The binder covers a mostly hydrophobic, helical surface on a hemerythrin-like domain-containing protein from an unclassified Rhizobium. Both ends of the target chain contribute to this patch, and polar side chains line its rim. The binder is a helical miniprotein of 64 residues.

Target sequence: MQAVRLIHAGKMALCAELEDIADRLPGNVDELACLSLAERLLPGLRHAHAYEENVLFPLYDQIASYDRASLSTDRLRTEHVADAFFADDITAMLFELGHAGRLRDPETFGFMLRGFFEGLRRHVAFEVEHVAAVIADRTVRSLT

Starting binder: SKSREKVIEILLNLAKNFIKKDPGISPEEVAEILDDVLDDFFGKLFTDEEKDIFRDRVIDFLFN

Backbone model:
């Protein structure tokens, strides 16, 4: 089982759940889905970030960044910090929405959700193409 | 065998990083992470038996 594929698929699944909530605002709220997602969003991100920061990025730095001086995993680590910060705010609002059935400003929340999950999709796409694929290609070339 | 030694070196360096970041990490936890790396990025190059040997050598070196 490829752990890297599971990690990226997990982030994409979170994006799909967030998008469904955003599409239902302001009034067609699935309260149990909000509460379920509120409990899983930040832990799911932290789990993925741990694999990426402790496994994927150090492996990339060892194998590939030597040949690609312009690519730095520091930016991706910074994006992880920003994404976690954003997810914490979203989690609080998901709990409020799931408990109360409504928010004071659902339009602002909708904007926050879309900013977050579109950014997360772009982050995953970048990691797949420019980190994971490069590691895979470089290991074949270095060892054959 | 030069390729095998390169793999051992890569995995060893990666495992040392795990231990540095989490000094209480168990050999079993490190082995699971190494298995994931071997499957993700080395699965086309080596058999399951070879990958088990690489993981076991790294674990033995670090914890024994």
């Amino acid at each position: 089982m490829q752990a890297v594929r599971l990690i990226h698929a997990g982030k994409m699944a979170l994006c799909a759940e967030l998008e469904d909530i955003a599409d239902r605002l302001p009034g067609n709220v699935d309260e149990l889905a909000c509460l379920s997602l509120a409990e899983r969003l930040l832990p799911g991100l932290r789990h993925a970030h741990a694999y990426e920061e402790n496994v994927l990025f150090p492996l990339y730095d060892q194998i590939a960044s030597y040949d690609r001086a312009s690519l730095s995993t520091d930016r991706l680590r910074t994006e992880h910090v920003a994404d976690a910060f954003f997810a914490d705010d979203i989690t609080a609002m998901l709990f409020e929405l799931g408990h109360a059935g409504r928010l004071r400003d659902p339009e602002t929340f909708g904007f926050m959700l879309r900013g977050f999950f579109e950014g997360l999709r772009r982050h995953v796409a970048f990691e797949v193409e420019h980190v994971a694929a490069v590691i895979a290609d470089r290991t074949v070339r270095s060892l054959t | 065998s030069k390729s095998r030694e390169k793999v051992i070196e890569i995995l060893l360096n990666l495992a040392k990083n795990f231990i540095k970041k989490d000094p209480g990490i168990s050999p079993e936890e490190v082995a699971e992470i190494l298995d994931d790396v071997l499957d993700d990025f080395f699965g086309k190059l080596f058999t399951d038996e070879e990958k088990d040997i690489f993981r076991d050598r790294v674990i033995d070196f670090l914890f024994n």

All structures here are computed, so every effect on binding is a prediction rather than a measurement. Each step alters the current lead, initially the starting binder.

## Step 1: D40I

Binder D40, in the second helix, lies against target Q2, A3 and V4, hydrogen bonding to the backbone of the last two and to Y51. The D40I variant's predicted grip is far looser than before, and the model cannot place it reliably. Isoleucine's side chain makes no hydrogen bonds, which may leave these polar groups unpartnered.

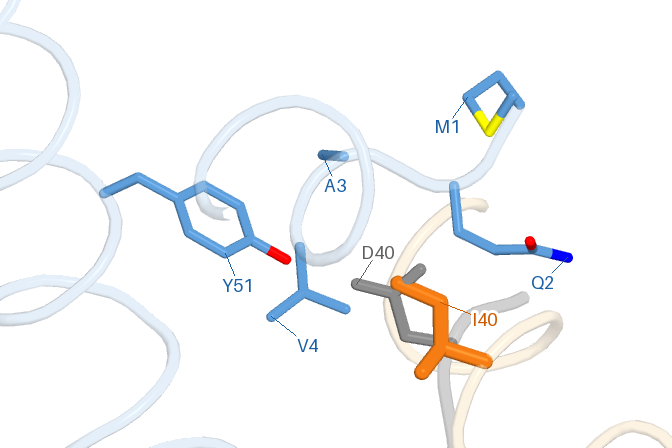
D40I near target Q2, A3, V4 and Y51, with the old side chain gray, the new one orange and target residues blue. These views use one predicted model apiece and draw its polar contacts as dashes; only those that persist from model to model count as bonds in the text.

## Step 2: D40S

The same aspartate becomes serine, which is small and polar. With D40S in place, the binder is predicted to fall far short of the current lead. Its position is again uncertain. In this setting, a hydroxyl apparently cannot replace the carboxylate.

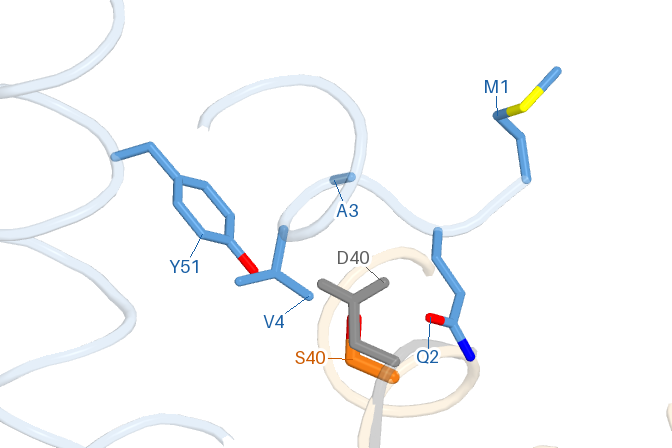
D40S, overlaid on the earlier design's pose, near target Q2, A3, V4 and Y51.

## Step 3: V7I/L45M

Binder V7, in the first helix, touches target L143, while the loop residue L45 meets V140 and L143. Against the current lead, V7I/L45M loses on predicted affinity. Both keep their partners and M45 adds target T139, but binder I10 loses target I63. The larger side chains may displace the first helix.

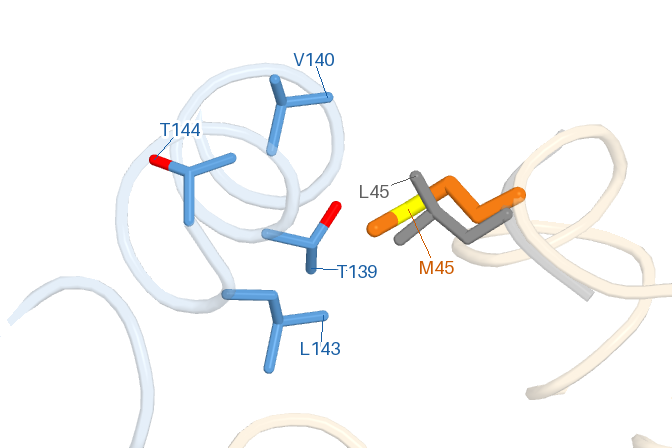
L45M beside target T139, V140, L143 and T144.

## Step 4: F18L

Binder F18, in the first helix, rests on target N54 and V55. The F18L variant's modeled grip is tighter than before, and it becomes the current lead. L18 keeps only N54, but binder I33 now reaches V55 and binder K21 hydrogen bonds to the backbone of target E53. Removing the ring plausibly lets its neighbors settle closer.

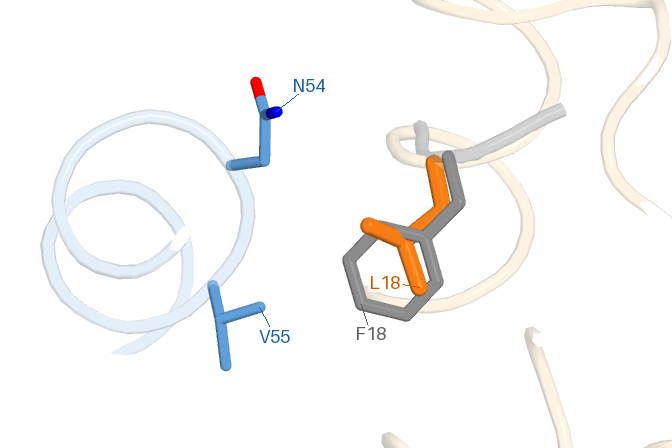
F18L beside target N54 and V55.

## Step 5: D36A/F46T

Binder D36, in the second helix, contacts target A3, and the loop residue F46 grazes L143. With D36A/F46T in place, the binder is expected to underperform the current lead by a wide margin. A36 scarcely reaches A3, T46 has no lasting partner, and binder V7 and L45 lose target L143 and V140, respectively. Either change could be responsible.

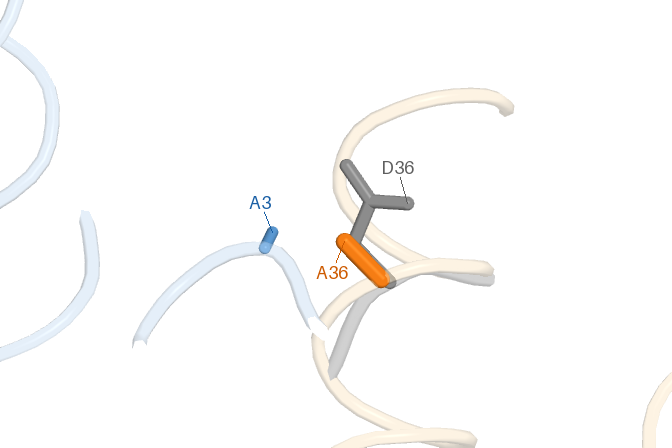
D36A beside target A3.

## Step 6: S3T/L45A

Binder S3 hydrogen bonds to the backbone of target L143, and L45 covers V140 and L143. Against the current lead, S3T/L45A roughly ties on predicted affinity and is not kept. T3 trades the hydrogen bond for packing against L143, while A45 only brushes target T144. The leucine may be dispensable, unless threonine compensates.

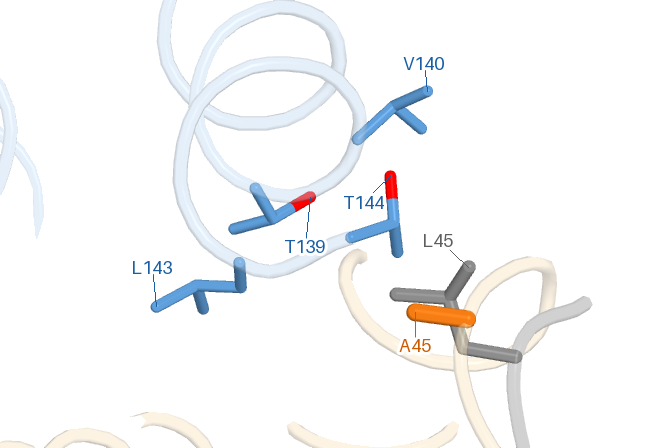
L45A near target T139, V140, L143 and T144.

## Step 7: D36T

Binder D36, the neighbor of target A3, now changes alone. The D36T variant's computed grip is looser than before. T36 still touches A3, so the contacts offer little explanation. Aspartate's charge may suit the nearby amino terminus of the target.

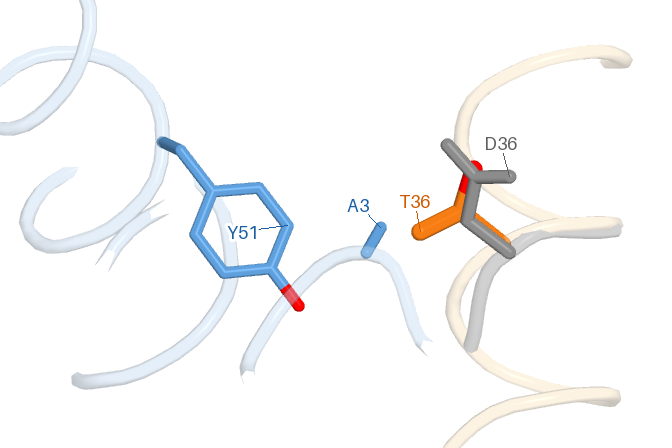
D36T near target A3 and Y51.

## Step 8: L18F/D40N

Binder L18, against target N54, reverts to phenylalanine, and D40, bonded to A3, V4 and Y51, becomes a neutral amide. With L18F/D40N in place, the binder is predicted to trail the current lead badly. No dependable binding geometry emerges. The reversion undoes an earlier gain, so asparagine's share is unclear.

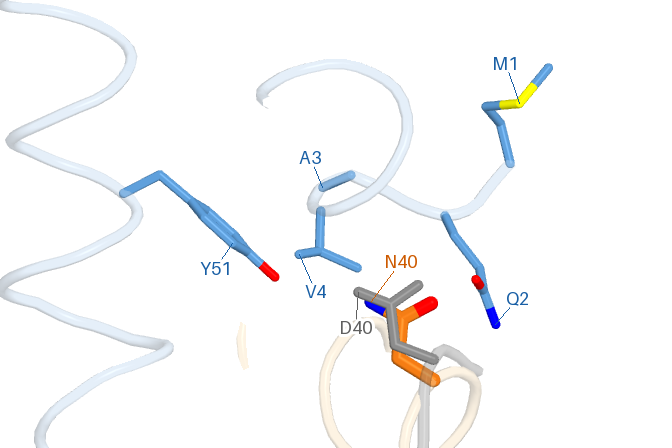
D40N near target Q2, A3, V4 and Y51.

## Step 9: D40P/F41W

This step replaces binder D40, with its hydrogen bonds, and F41, which sits among target V4, L56, L59, A132, I135 and A136. Against the current lead, D40P/F41W loses heavily on predicted affinity. The model finds no convincing arrangement. Proline could distort the helix, tryptophan could overfill the pocket, or both.

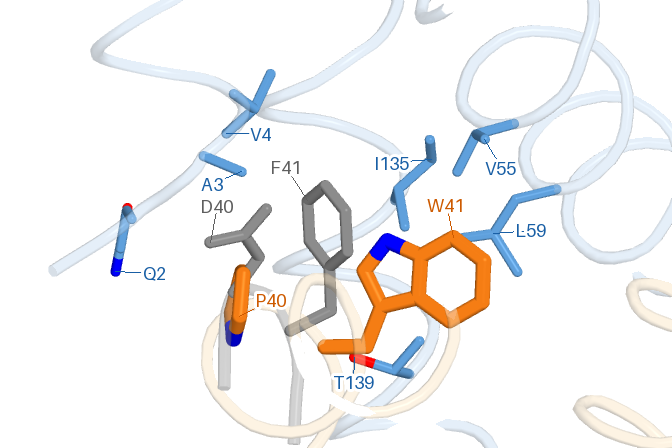
D40P/F41W, overlaid on the earlier design's pose, near target V4, L59 and I135.

## Step 10: F41Y

Binder F41, in that hydrophobic pocket, gains a single hydroxyl. The F41Y variant's predicted grip is looser than before. Y41 retains target L59, I135 and A136 but loses V4, L56 and A132. Burying a polar group here is probably costly enough to shift the ring.

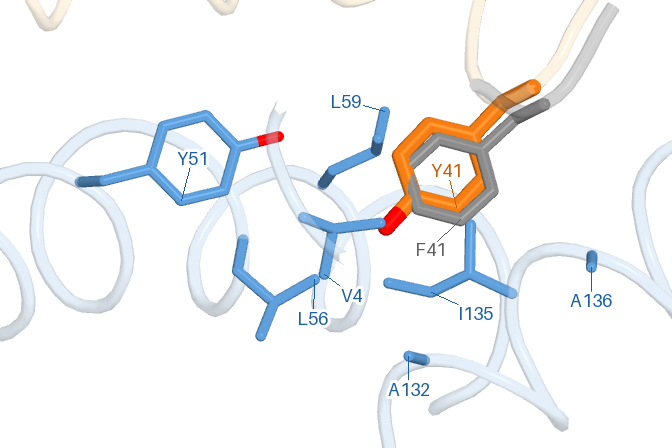
F41Y among target V4, L56, L59, A132, I135 and A136.

## Step 11: K21A/F54L

Binder K21 bonds to the backbone of target E53 but lies near the similarly charged R77. Binder F54, in the third helix, has no regular target partner. With K21A/F54L in place, the binder is modeled to match the current lead, which stays. A21 grazes target N54, and binder N17 bonds to that residue's backbone. Bonds lost, bonds gained and reduced repulsion may balance out.

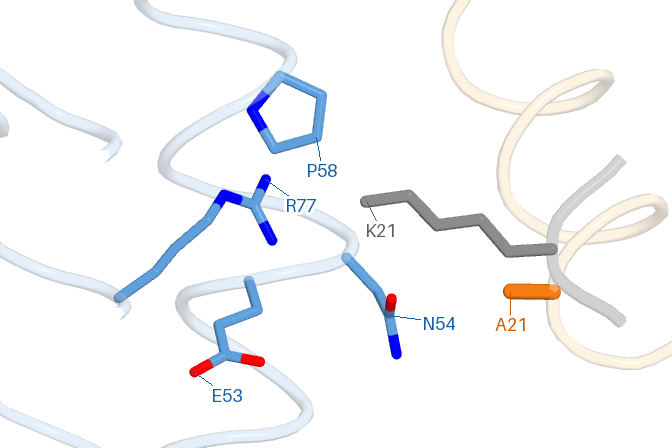
K21A near target E53, N54, P58 and R77.

## Step 12: F46M

Binder F46 makes only glancing contact with target L143. Against the current lead, F46M loses by a large margin on computed affinity. The variant has no well-defined placement. So light a contact hardly explains this, and the ring may instead brace the binder's own loop.

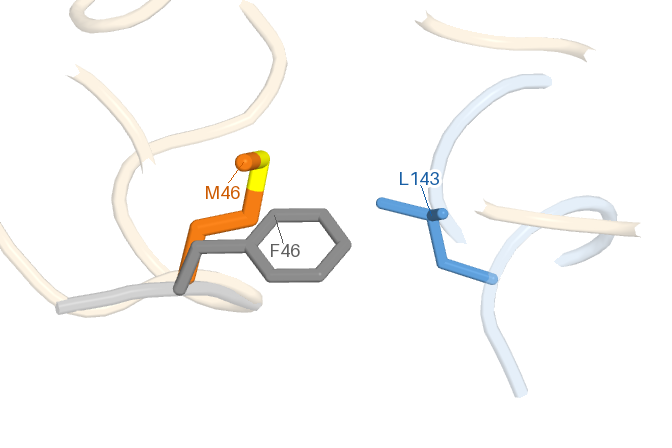
F46M near target L143.

## Step 13: S3I/L14V

Binder S3 bonds to the backbone of target L143, and L14, in the first helix, touches V55. The S3I/L14V variant's expected grip is looser than before. I3 leans on L143 and V14 meets target L59, while binder I10 and N13 lose their hydrogen bonds to target Q62. The first helix seems to sit less well.

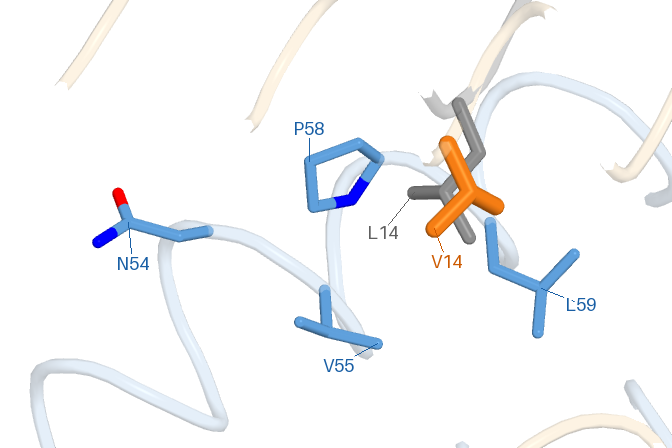
L14V near target N54, V55, P58 and L59.

## Step 14: K2R/D40S

Binder K2 has no consistent target contact, and D40 still bonds to A3, V4 and Y51. With K2R/D40S in place, the binder is predicted to outbind the current lead, and both changes carry forward. R2 stays off the target, S40 touches just Q2, and binder D36 takes up a hydrogen bond to the backbone of target A3. This handover may make serine workable. The contrast with step 2 presumably depends on L18, R2 or both.

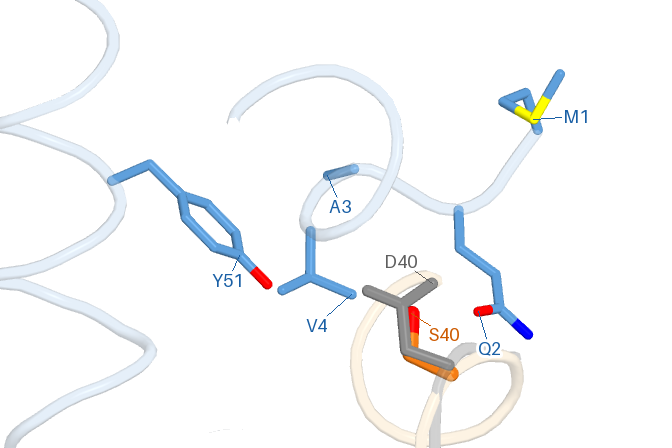
D40S near target Q2, A3, V4 and Y51.

## Step 15: S3I/R4M

Binder S3 again gives up its side chain beside the backbone of target L143, and R4 has no stable target contact. Against the current lead, S3I/R4M loses on modeled affinity. I3 and binder F46 press against L143, while M4 finds no partner. Both variants containing I3 lose, suggesting that a large nonpolar group suits this position poorly, though neither isolates it.

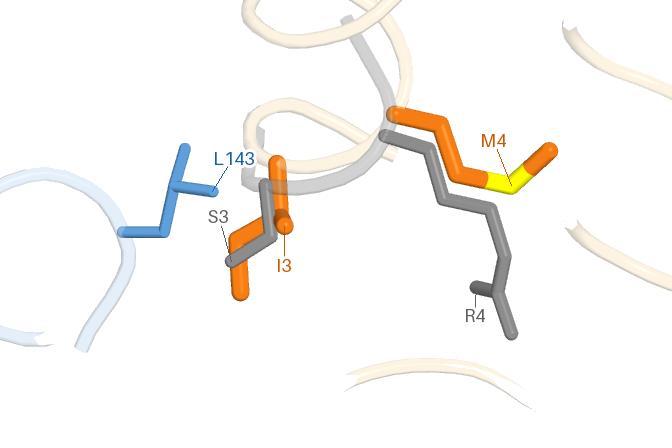
S3I/R4M near target L143.

## Step 16: V7A/K21S

Binder V7 touches target L143, and K21 remains close to R77. The V7A/K21S variant's predicted grip is tighter than before, making it the current lead. A7 keeps L143, S21 skims target N54, and binder L14 and L45 add target L59 and T144, respectively. Closer seating or reduced repulsion could explain the gain.

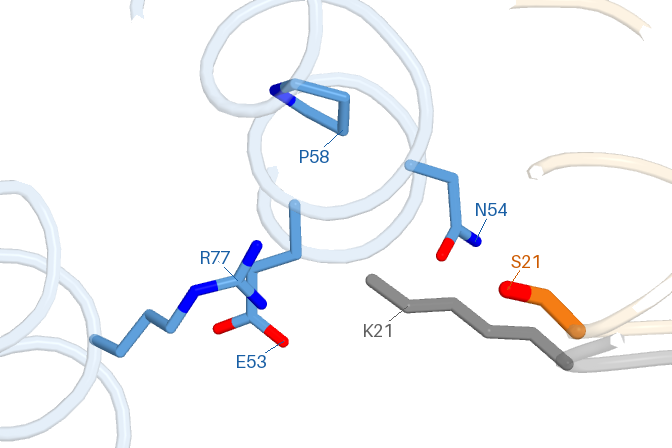
K21S near target E53, N54, P58 and R77.

## Step 17: S21K/L38I

Binder S21, lightly touching target N54, returns to lysine, and L38, without a steady target partner, becomes isoleucine. With S21K/L38I in place, the binder is expected to match the current lead, and neither change is kept. K21 bonds to the backbone of target E53 and again approaches R77, while I38 stays out of contact. Charge at position 21 seems to matter little on balance.

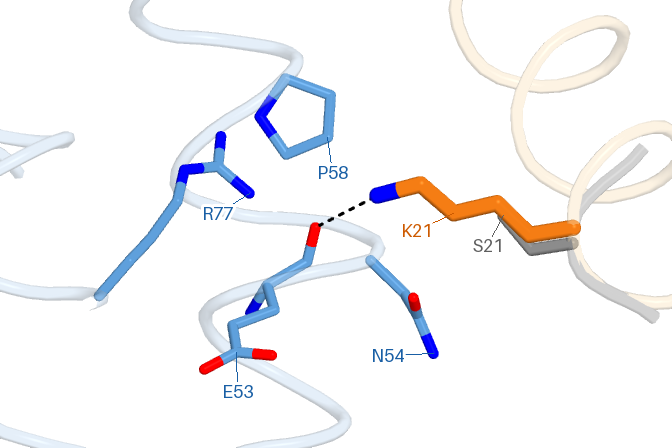
S21K near target E53, N54, P58 and R77.

## Step 18: S40D

Binder S40, against target Q2, reverts to aspartate. Against the current lead, S40D loses heavily on predicted affinity. D40 regains its bonds to target A3, V4 and Y51, yet D36 loses its bond to A3, and binder A7 and L14 lose target L143 and L59. The two aspartates may compete for the same backbone. This single change shows that the predictions favor serine in this background.

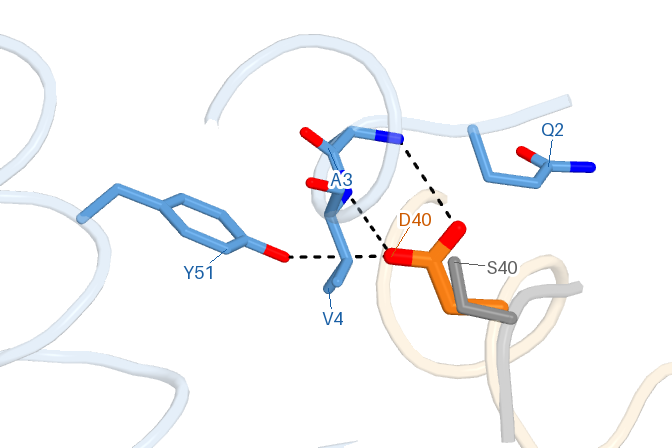
S40D near target Q2, A3, V4 and Y51.

## What the target asks of a binder

The best design overall comes from step 16 and carries K2R/V7A/F18L/K21S/D40S. Its interface is modeled with confidence, and its predicted binding is far stronger than the starting binder's.

Final binder: SRSREKAIEILLNLAKNLIKSDPGISPEEVAEILDDVLDSFFGKLFTDEEKDIFRDRVIDFLFN

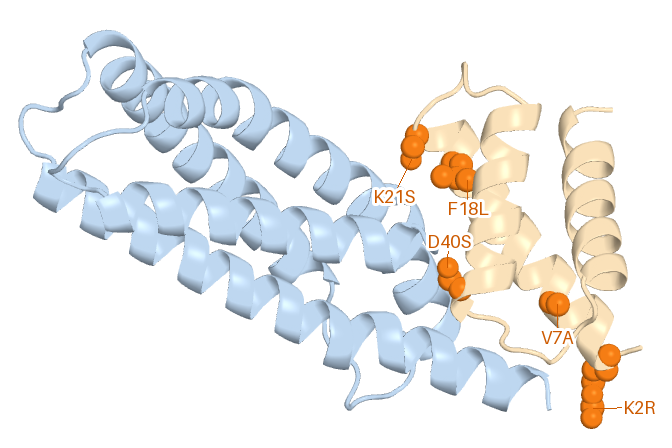
The final complex, with the target pale blue, the binder pale orange and side chains that differ from the start as orange spheres.

The predictions favor phenylalanine at binder position 41, filling the pocket of target V4, L56, L59, A132, I135 and A136. Nonpolar binder residues L14, I33 and V37 cover target V55 and L59, while A7, F42 and L45 gather around L143. At the rim, binder I10 and N13 hydrogen bond to target Q62, and leucine is preferred to phenylalanine at binder position 18. Beside the start of the target chain, the favored pair is D36 with S40, although serine succeeds only alongside other changes. Binder positions 21 and 45 appear more tolerant.

The models argue against a hydroxyl on the ring at 41, threonine at 36, isoleucine at 40, replacing F46 and, less certainly, isoleucine at 3. Extra hydrogen bonds from one side chain can also be a poor trade when they cost its neighbors their contacts.